Q: The target is an endonuclease from unclassified Haloferuviridae: MTDKANRVYHSWLQSLSQAGWNADKVDSIKFNHGSETAKHQHAKVATAHILRNAGYRIDTEVTHPERGEIDVIAIPTKESQEPFAVELETSPTPETTQDKLERYYDGTPFVECYVVNLSKVGTDVIEMRKDIQMQL

The starting binder is a nanobody: QVQLQESGGGLVQAGGSLRLSCAASGSDFVFDIMGWYRQAPGKQRELVAHSYVGKPPVYADSVKGRFTISRDNAKNTVYLQMNSLKPEDTAVYYCNAIFKKPLNPDDEYWGQGTQVTVSS

This is the structural model for those sequences.
Amino acid sequence: MTDKANRVYHSWLQSLSQAGWNADKVDSIKFNHGSETAKHQHAKVATAHILRNAGYRIDTEVTHPERGEIDVIAIPTKESQEPFAVELETSPTPETTQDKLERYYDGTPFVECYVVNLSKVGTDVIEMRKDIQMQL
Amino acid sequence: QVQLQESGGGLVQAGGSLRLSCAASGSDFVFDIMGWYRQAPGKQRELVAHSYVGKPPVYADSVKGRFTISRDNAKNTVYLQMNSLKPEDTAVYYCNAIFKKPLNPDDEYWGQGTQVTVSS
């Protein structure tokens, strides 16, 4: 990572931390032990790799004391980019999607929130990656 | 696959009201933007109103104060309440929905259109 890319990245980490997000671990893929399905875990890895290939650094299971926990965040390495969140939902509905977007999107200028619909994602690794790529 | 279905168009006298509805099917997501465009014969399609998640709606100047856009995200449906209708509001009204994506081009969907005719 270049010196400029590193400065952009750390500037966003500081901004996210000042906004209350616990993004203190870089390029880590963390799992919710005991309550996360295998499909959700595989999808998280695929999502993280897709975002890294697009030039983002990632963090997972990122917490906020008042807003909750985000599955994956993408942290920019370029000044033209903005940070965003990705939620991996097994069976999203318009109502549950709206509730999640309001919880994370409203009042946080540092994170846009996108939802990956896992009901439209296969279980085969190659197919899963393609299916997720199409939603991002 | 996503489909948008408009309803509520028709013939109305000037000064009257209509309520357009647009129901989205084939999507389990809330669209980032839902809205209405219109096209009168011989004219370009023009924006009427946009409803955004987490932002105030936007209206064309020609409809401000007369039209109101609203959204029922639980039903994935957008509405356009049109009051004080004028003959110049006569057009085909199209529903539009946009699902924004961080890495790829946004997905954009259009309905088939519903005719609104305002007689003098």
């Amino acid at each position: 990572m270049t010196d400029k890319a590193n400065r952009v990245y750390h500037s966003w980490l500081q901004s996210l931390s000042q906004a209350g997000w616990n993004a203190d671990k870089v390029d880590s893929i963390k799992f919710n032990h005991g309550s996360e399905t295998a499909k959700h875990q595989h999808a998280k890895v695929a999502t993280a790799h897709i975002l890294r290939n697009a030039g983002y650094r990632i963090d997972t299971e990122v917490t906020h004391p008042e807003r909750g926990e985000i599955d994956v965040i993408a942290i920019p390495t370029k000044e033209s980019q903005e940070p965003f969140a990705v939620e991996l939902e097994t069976s999203p509905t318009p109502e549950t999607t709206q509730d999640k977007l309001e919880r994370y999107y409203d009042g946080t200028p540092f994170v846009e929130c996108y939802v990956v619909n896992l009901s439209k994602v296969g279980t085969d690794v190659i197919e899963m990656r393609k299916d997720i790529q199409m939603q991002l | 696959q996503v489909q948008l279905q408009e309803s509520g168009g028709g013939l109305v006298q000037a000064g009257g009201s209509l309520r357009l509805s647009c129901a989205a099917s084939g999507s389990d997501f809330v669209f980032d933007i839902m809205g209405w465009y219109r096209q009168a014969p011989g004219k370009q399609r023009e924006l009427v109103a946009h409803s955004y998640v987490g932002k105030p709606p936007v209206y064309a100047d020609s409809v401000k104060g007369r039209f109101t856009i609203s959204r029922d995200n639980a039903k994935n449906t957008v509405y356009l309440q049109m009051n004080s209708l004028k003959p110049e509001d006569t057009a085909v009204y199209y529903c539009n929905a946009i699902f924004k994506k961080p890495l790829n081009p946004d997905d954009e969907y259009w309905g088939q259109g519903t005719q609104v005719t305002v007689s003098s």

Where do they meet?

A: All structures and outcomes here are model predictions, not experimental results. The binder's CDR3 lies along the target's C-terminal residues, Q133 to L136, and reaches A54, F84 and Y114. CDR1 and two framework asparagines meet target P94, T97, Q98 and N117.

Q: Binder K101 hydrogen-bonds to the target backbone at M134, and N104 at Q133 and L136. What does K101->I + N104->L do?

A: It comes out far behind the starting design, our reference, in the prediction. No reliable binding arrangement emerges. Neither new side chain can hydrogen-bond, which may explain this, though their effects can't be separated.

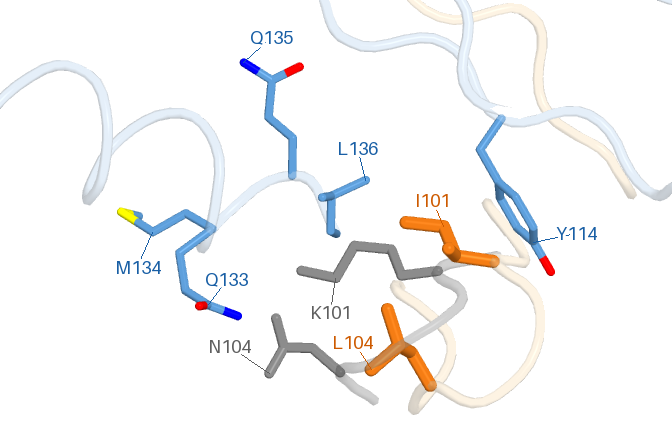
K101->I + N104->L laid onto the earlier pose near target Q133 to L136, with old side chains gray, new ones orange and target residues blue. Dashes in these pictures mark polar contacts in a single prediction; the text follows the consensus of the predictions, so the two can differ.

Q: K101 also rests against target Q135 and L136. What about K101->R?

A: It is predicted to be harmless, with no gain, so the reference stays. Arginine makes the same contacts, probably because it too is a long, positive hydrogen-bond donor.

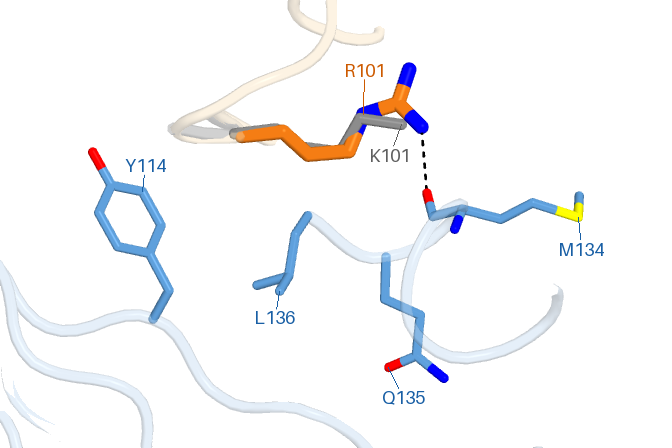
K101->R beside target M134, Q135 and L136.

Q: And K101->E, at that same contact with target M134?

A: This variant is predicted to bind far more weakly and cannot be placed with confidence. Glutamate reverses the charge and cannot donate a hydrogen bond to a backbone carbonyl, either of which could be responsible.

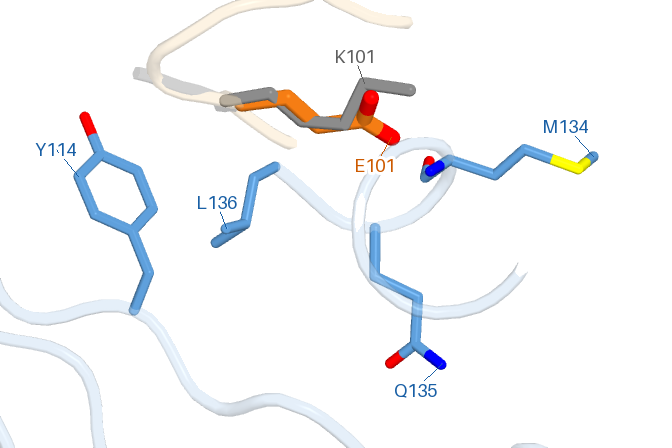
K101->E beside target M134, Q135 and L136.

Q: Binder S27 has no stable contact, while P102 sits against target F84, Y114 and L136. How does S27->T + P102->A fare?

A: The prediction is about level, and neither mutation is kept. T27 also lacks a stable contact. A102 retains both aromatic neighbors and trades packing against L136 for a backbone hydrogen bond, perhaps an even exchange.

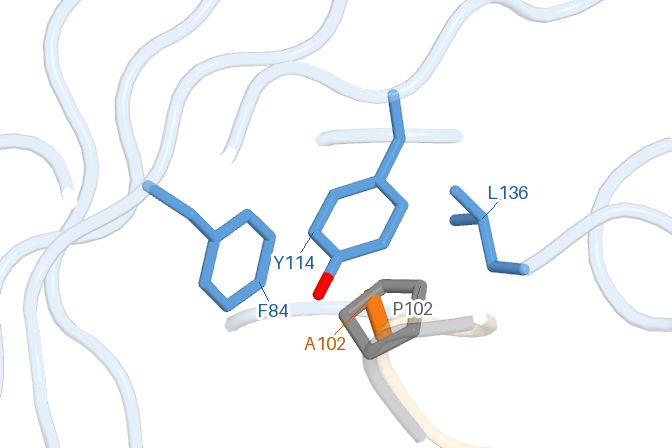
P102->A among target F84, Y114 and L136.

Q: In CDR2, G54 only grazes target Y105. What happens with G54->P?

A: It is predicted to be neutral, leaving the reference unchanged. Proline meets target L101, E102 and Y105, and binder Y52 gains a hydrogen bond to target E112. The contacts don't explain why no benefit follows.

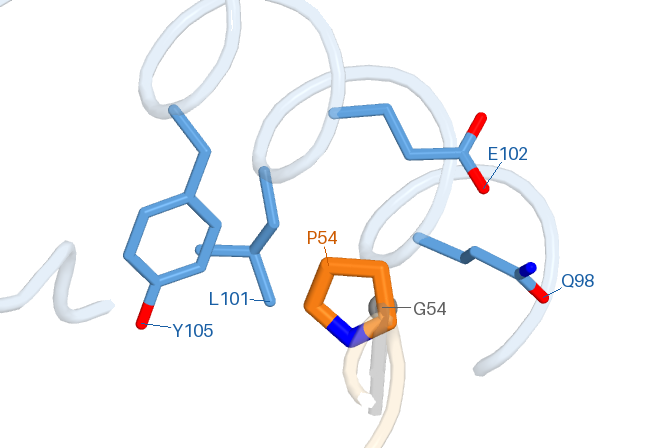
G54->P near target L101, E102 and Y105, with the old binder laid onto the new pose.

Q: Binder L103 touches target A54 and L136, and its backbone hydrogen-bonds to that of L136. What about L103->I?

A: The swap is predicted to be harmless but no better, and isn't adopted. Isoleucine preserves those contacts and adds target L51, suggesting that this hydrophobic patch accepts either shape.

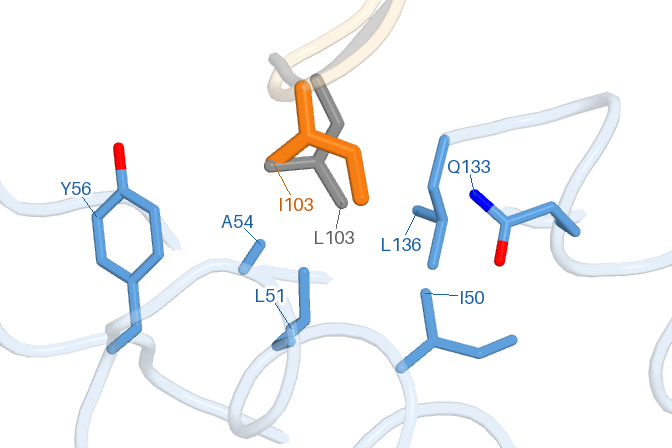
L103->I near target L51, A54 and L136.

Q: Binder V30 lies against target P94 and T97, and G54 still skims Y105. What does V30->L + G54->R do?

A: It comes out ahead in the prediction and becomes the reference. The longer L30 also reaches target Q98. R54 rests on Y105 and hydrogen-bonds to the target backbone at Y105, T108 and V111. Arginine's several donors plausibly suit those loop carbonyls, but either mutation could supply the gain.

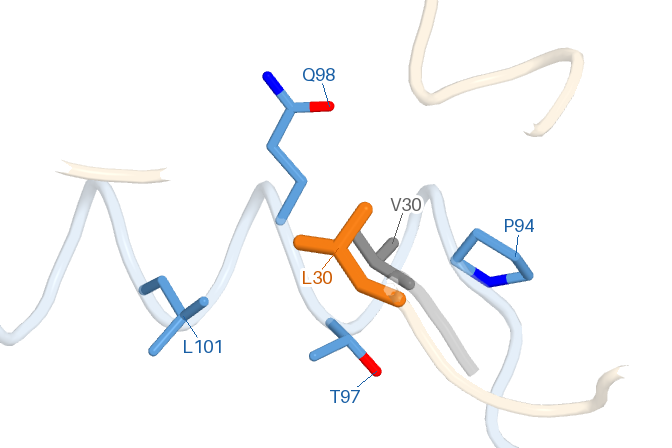
V30->L beside target P94, T97 and Q98.

Q: In this reference, binder D28 hydrogen-bonds to target N117 and forms a salt bridge with K120, while P102 keeps its three neighbors. What about D28->G + P102->L?

A: The pair is predicted to be harmful. Glycine loses both polar interactions. L102 trades packing against target L136 for a backbone bond, binder L103 leaves target A54, and binder R54 loses its bond to T108. Either mutation could be costly.

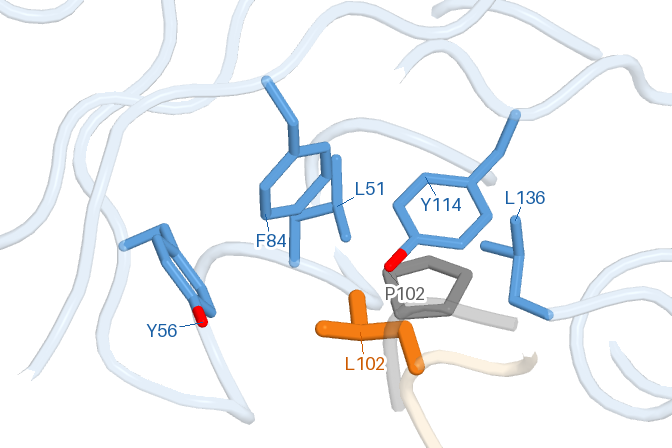
P102->L among target F84, Y114 and L136.

Q: How about R54->G + P102->V, changing the binder's contacts with the Y105 loop and with F84, Y114 and L136?

A: Weaker binding is predicted. G54 has no lasting hold on the loop. V102 keeps proline's neighbors and adds a backbone bond to L136, but binder L103 loses target A54. Both losses may matter.

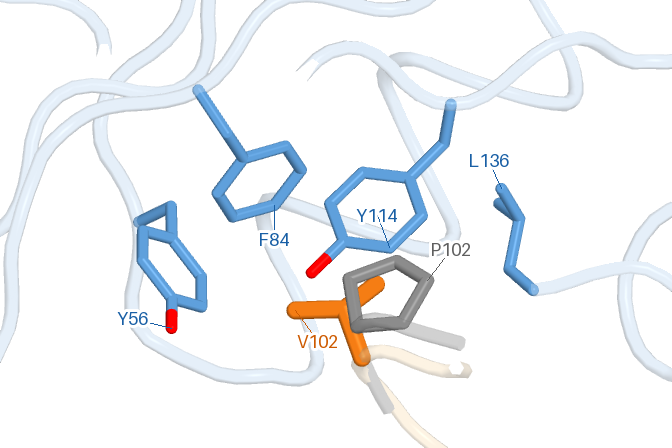
P102->V among target F84, Y114 and L136.

Q: Binder P102 and L103 together cover target A54, F84, Y114 and L136. What does P102->L + L103->R give?

A: It falls far behind in the prediction. L102 retains proline's contacts, but R103 gives up target A54 and L136 for I50. Binder N104 gains hydrogen bonds but stops packing against L136, and R54 loses target T108. A charge probably suits this hydrophobic patch poorly, though L102 may contribute.

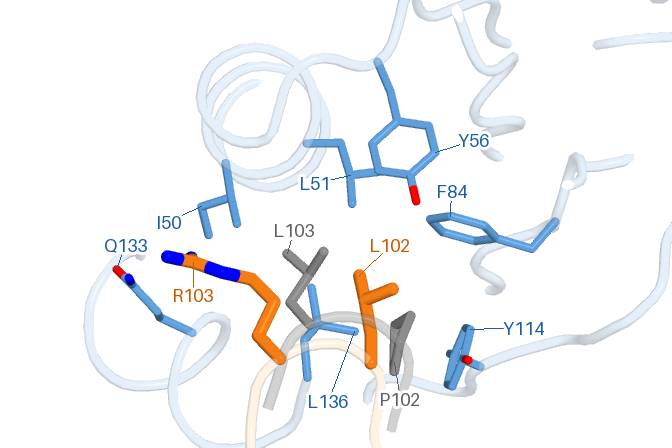
P102->L + L103->R near target I50, F84, Y114 and L136.

Q: And L103->P alone, where the binder's backbone pairs with target L136?

A: That is predicted to be very harmful, and no convincing complex forms. Proline lacks a backbone NH and restricts the loop's shape, so it may break that pairing.

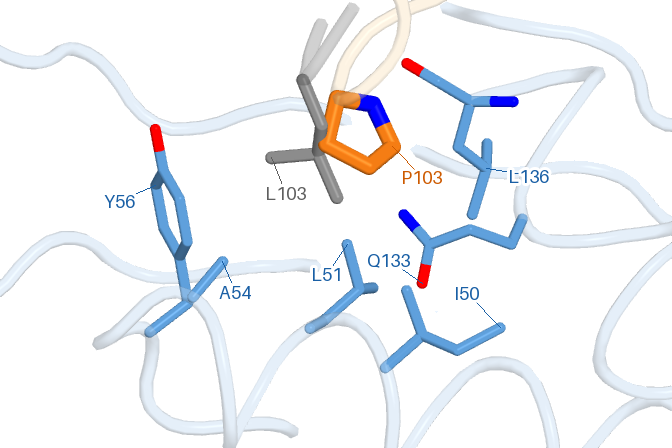
L103->P laid onto the earlier pose near target L51, A54 and L136.

Q: On the same patch around target F84 and L136, what about P102->Y + L103->A?

A: Much weaker binding is predicted. The binder's placement is too uncertain to assign contacts. Tyrosine may crowd the target's aromatic rings, while alanine may leave the patch underfilled.

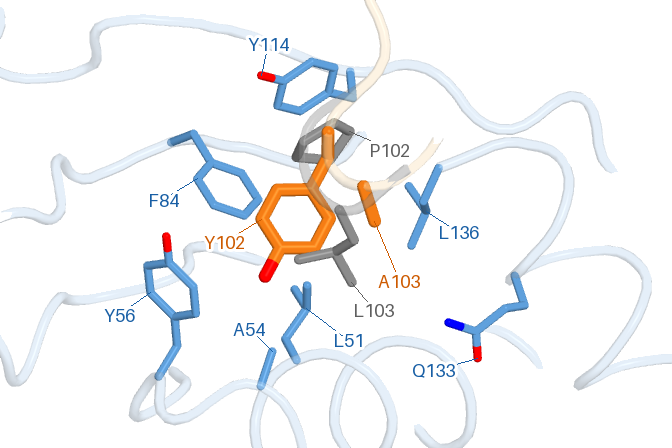
P102->Y + L103->A near target A54, F84, Y114 and L136.

Q: In the reference carrying L30 and R54, binder K101 bonds to target M134 and packs only against L136. What does K101->R do here?

A: It is predicted to bind more tightly and becomes the reference. Arginine holds both contacts and adds target Q135. Lysine already touches Q135 in the starting design, which may be why the same mutation makes no difference there.

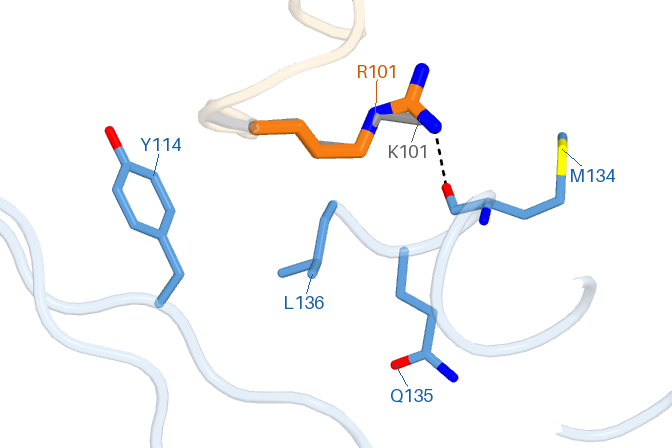
K101->R beside target M134, Q135 and L136.

Q: Binder P102 still meets target F84, Y114 and L136. How does P102->V fare alone?

A: It comes out behind in the prediction. Valine again keeps those neighbors and adds a backbone bond, while binder L103 loses target A54. Proline may help position L103, although the level result with alanine suggests that small size matters as well as rigidity.

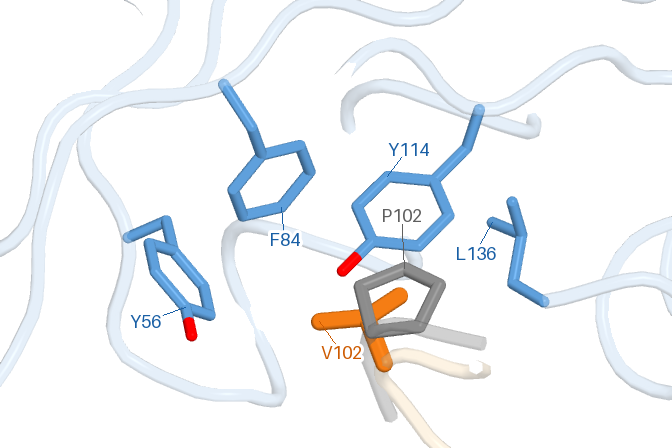
P102->V near target Y56, F84, Y114 and L136.

Q: Binder D28 pairs with target N117 and K120, and K100 brushes target Y114. What about D28->Q + K100->R?

A: Together they are predicted to be harmful. R100 gains a salt bridge to target E112, but neutral Q28 makes only glancing contacts. Losing aspartate's interactions probably outweighs the new bridge, though neither mutation is isolated.

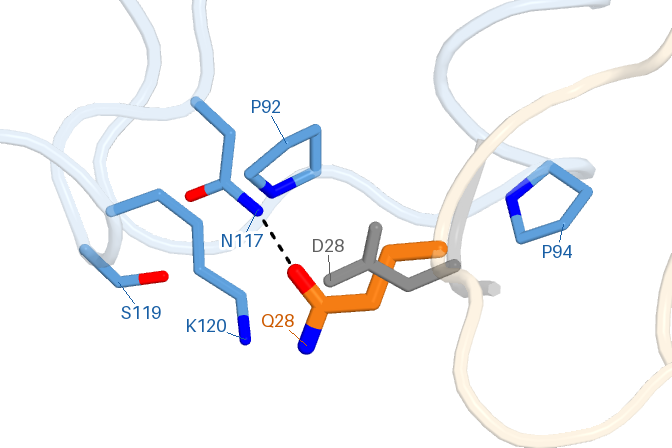
D28->Q near target P94, N117 and K120.

Q: Binder L30 covers target P94, T97 and Q98, while V53 just reaches target Q98 and L101. What does L30->V + V53->I do?

A: This variant is predicted to bind more weakly. I53 settles against target L101 and binder R54 adds P109, but V30 loses Q98. That suggests leucine's reach matters, without ruling out a cost from isoleucine.

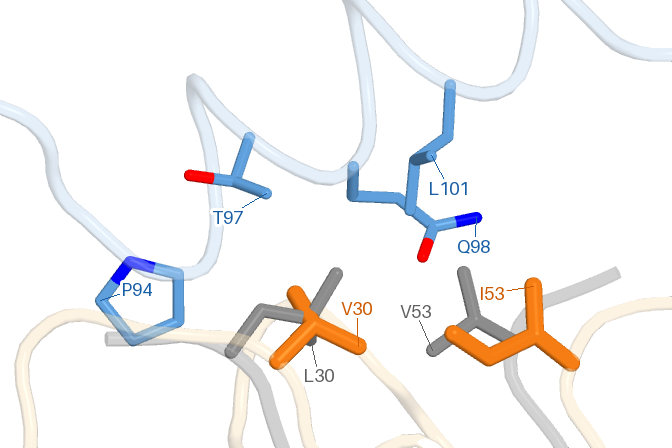
L30->V + V53->I near target P94, T97, Q98 and L101.

Q: Which design is best overall?

A: The one carrying V30->L + G54->R + K101->R. It comes out far ahead of the start in the prediction, with moderate confidence in its interface.

Its sequence is: QVQLQESGGGLVQAGGSLRLSCAASGSDFLFDIMGWYRQAPGKQRELVAHSYVRKPPVYADSVKGRFTISRDNAKNTVYLQMNSLKPEDTAVYYCNAIFKRPLNPDDEYWGQGTQVTVSS

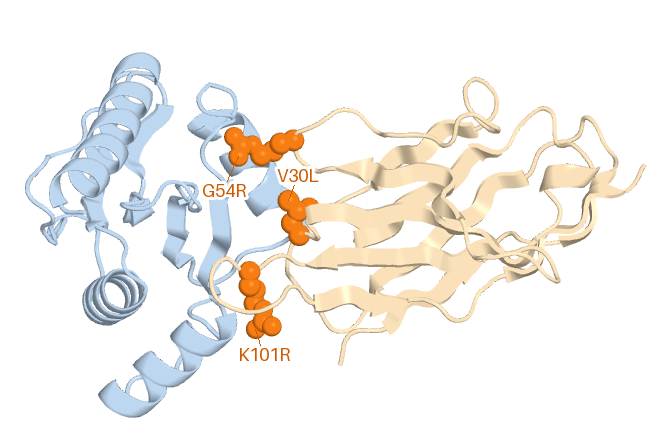
The whole final complex, with the target pale blue, the binder pale orange and the side chains that differ from the start as orange spheres.

Q: What does this target want from a binder?

A: The predictions favor a CDR3 fitted to the target's C-terminus: a long, positive donor at 101, preferably arginine, compact proline or perhaps alanine at 102, and leucine or isoleucine at 103. N104 supplies further hydrogen bonds to the target backbone.

Elsewhere, on the evidence of paired mutations, they favor aspartate at binder 28 facing target N117 and K120, leucine at 30 reaching Q98, and arginine at 54 bonding to the Y105 loop.

They disfavor glutamate at 101, valine at 102 and proline at 103. Less certainly, they also argue against bulky residues at 102, arginine or alanine at 103, and making both 101 and 104 hydrophobic.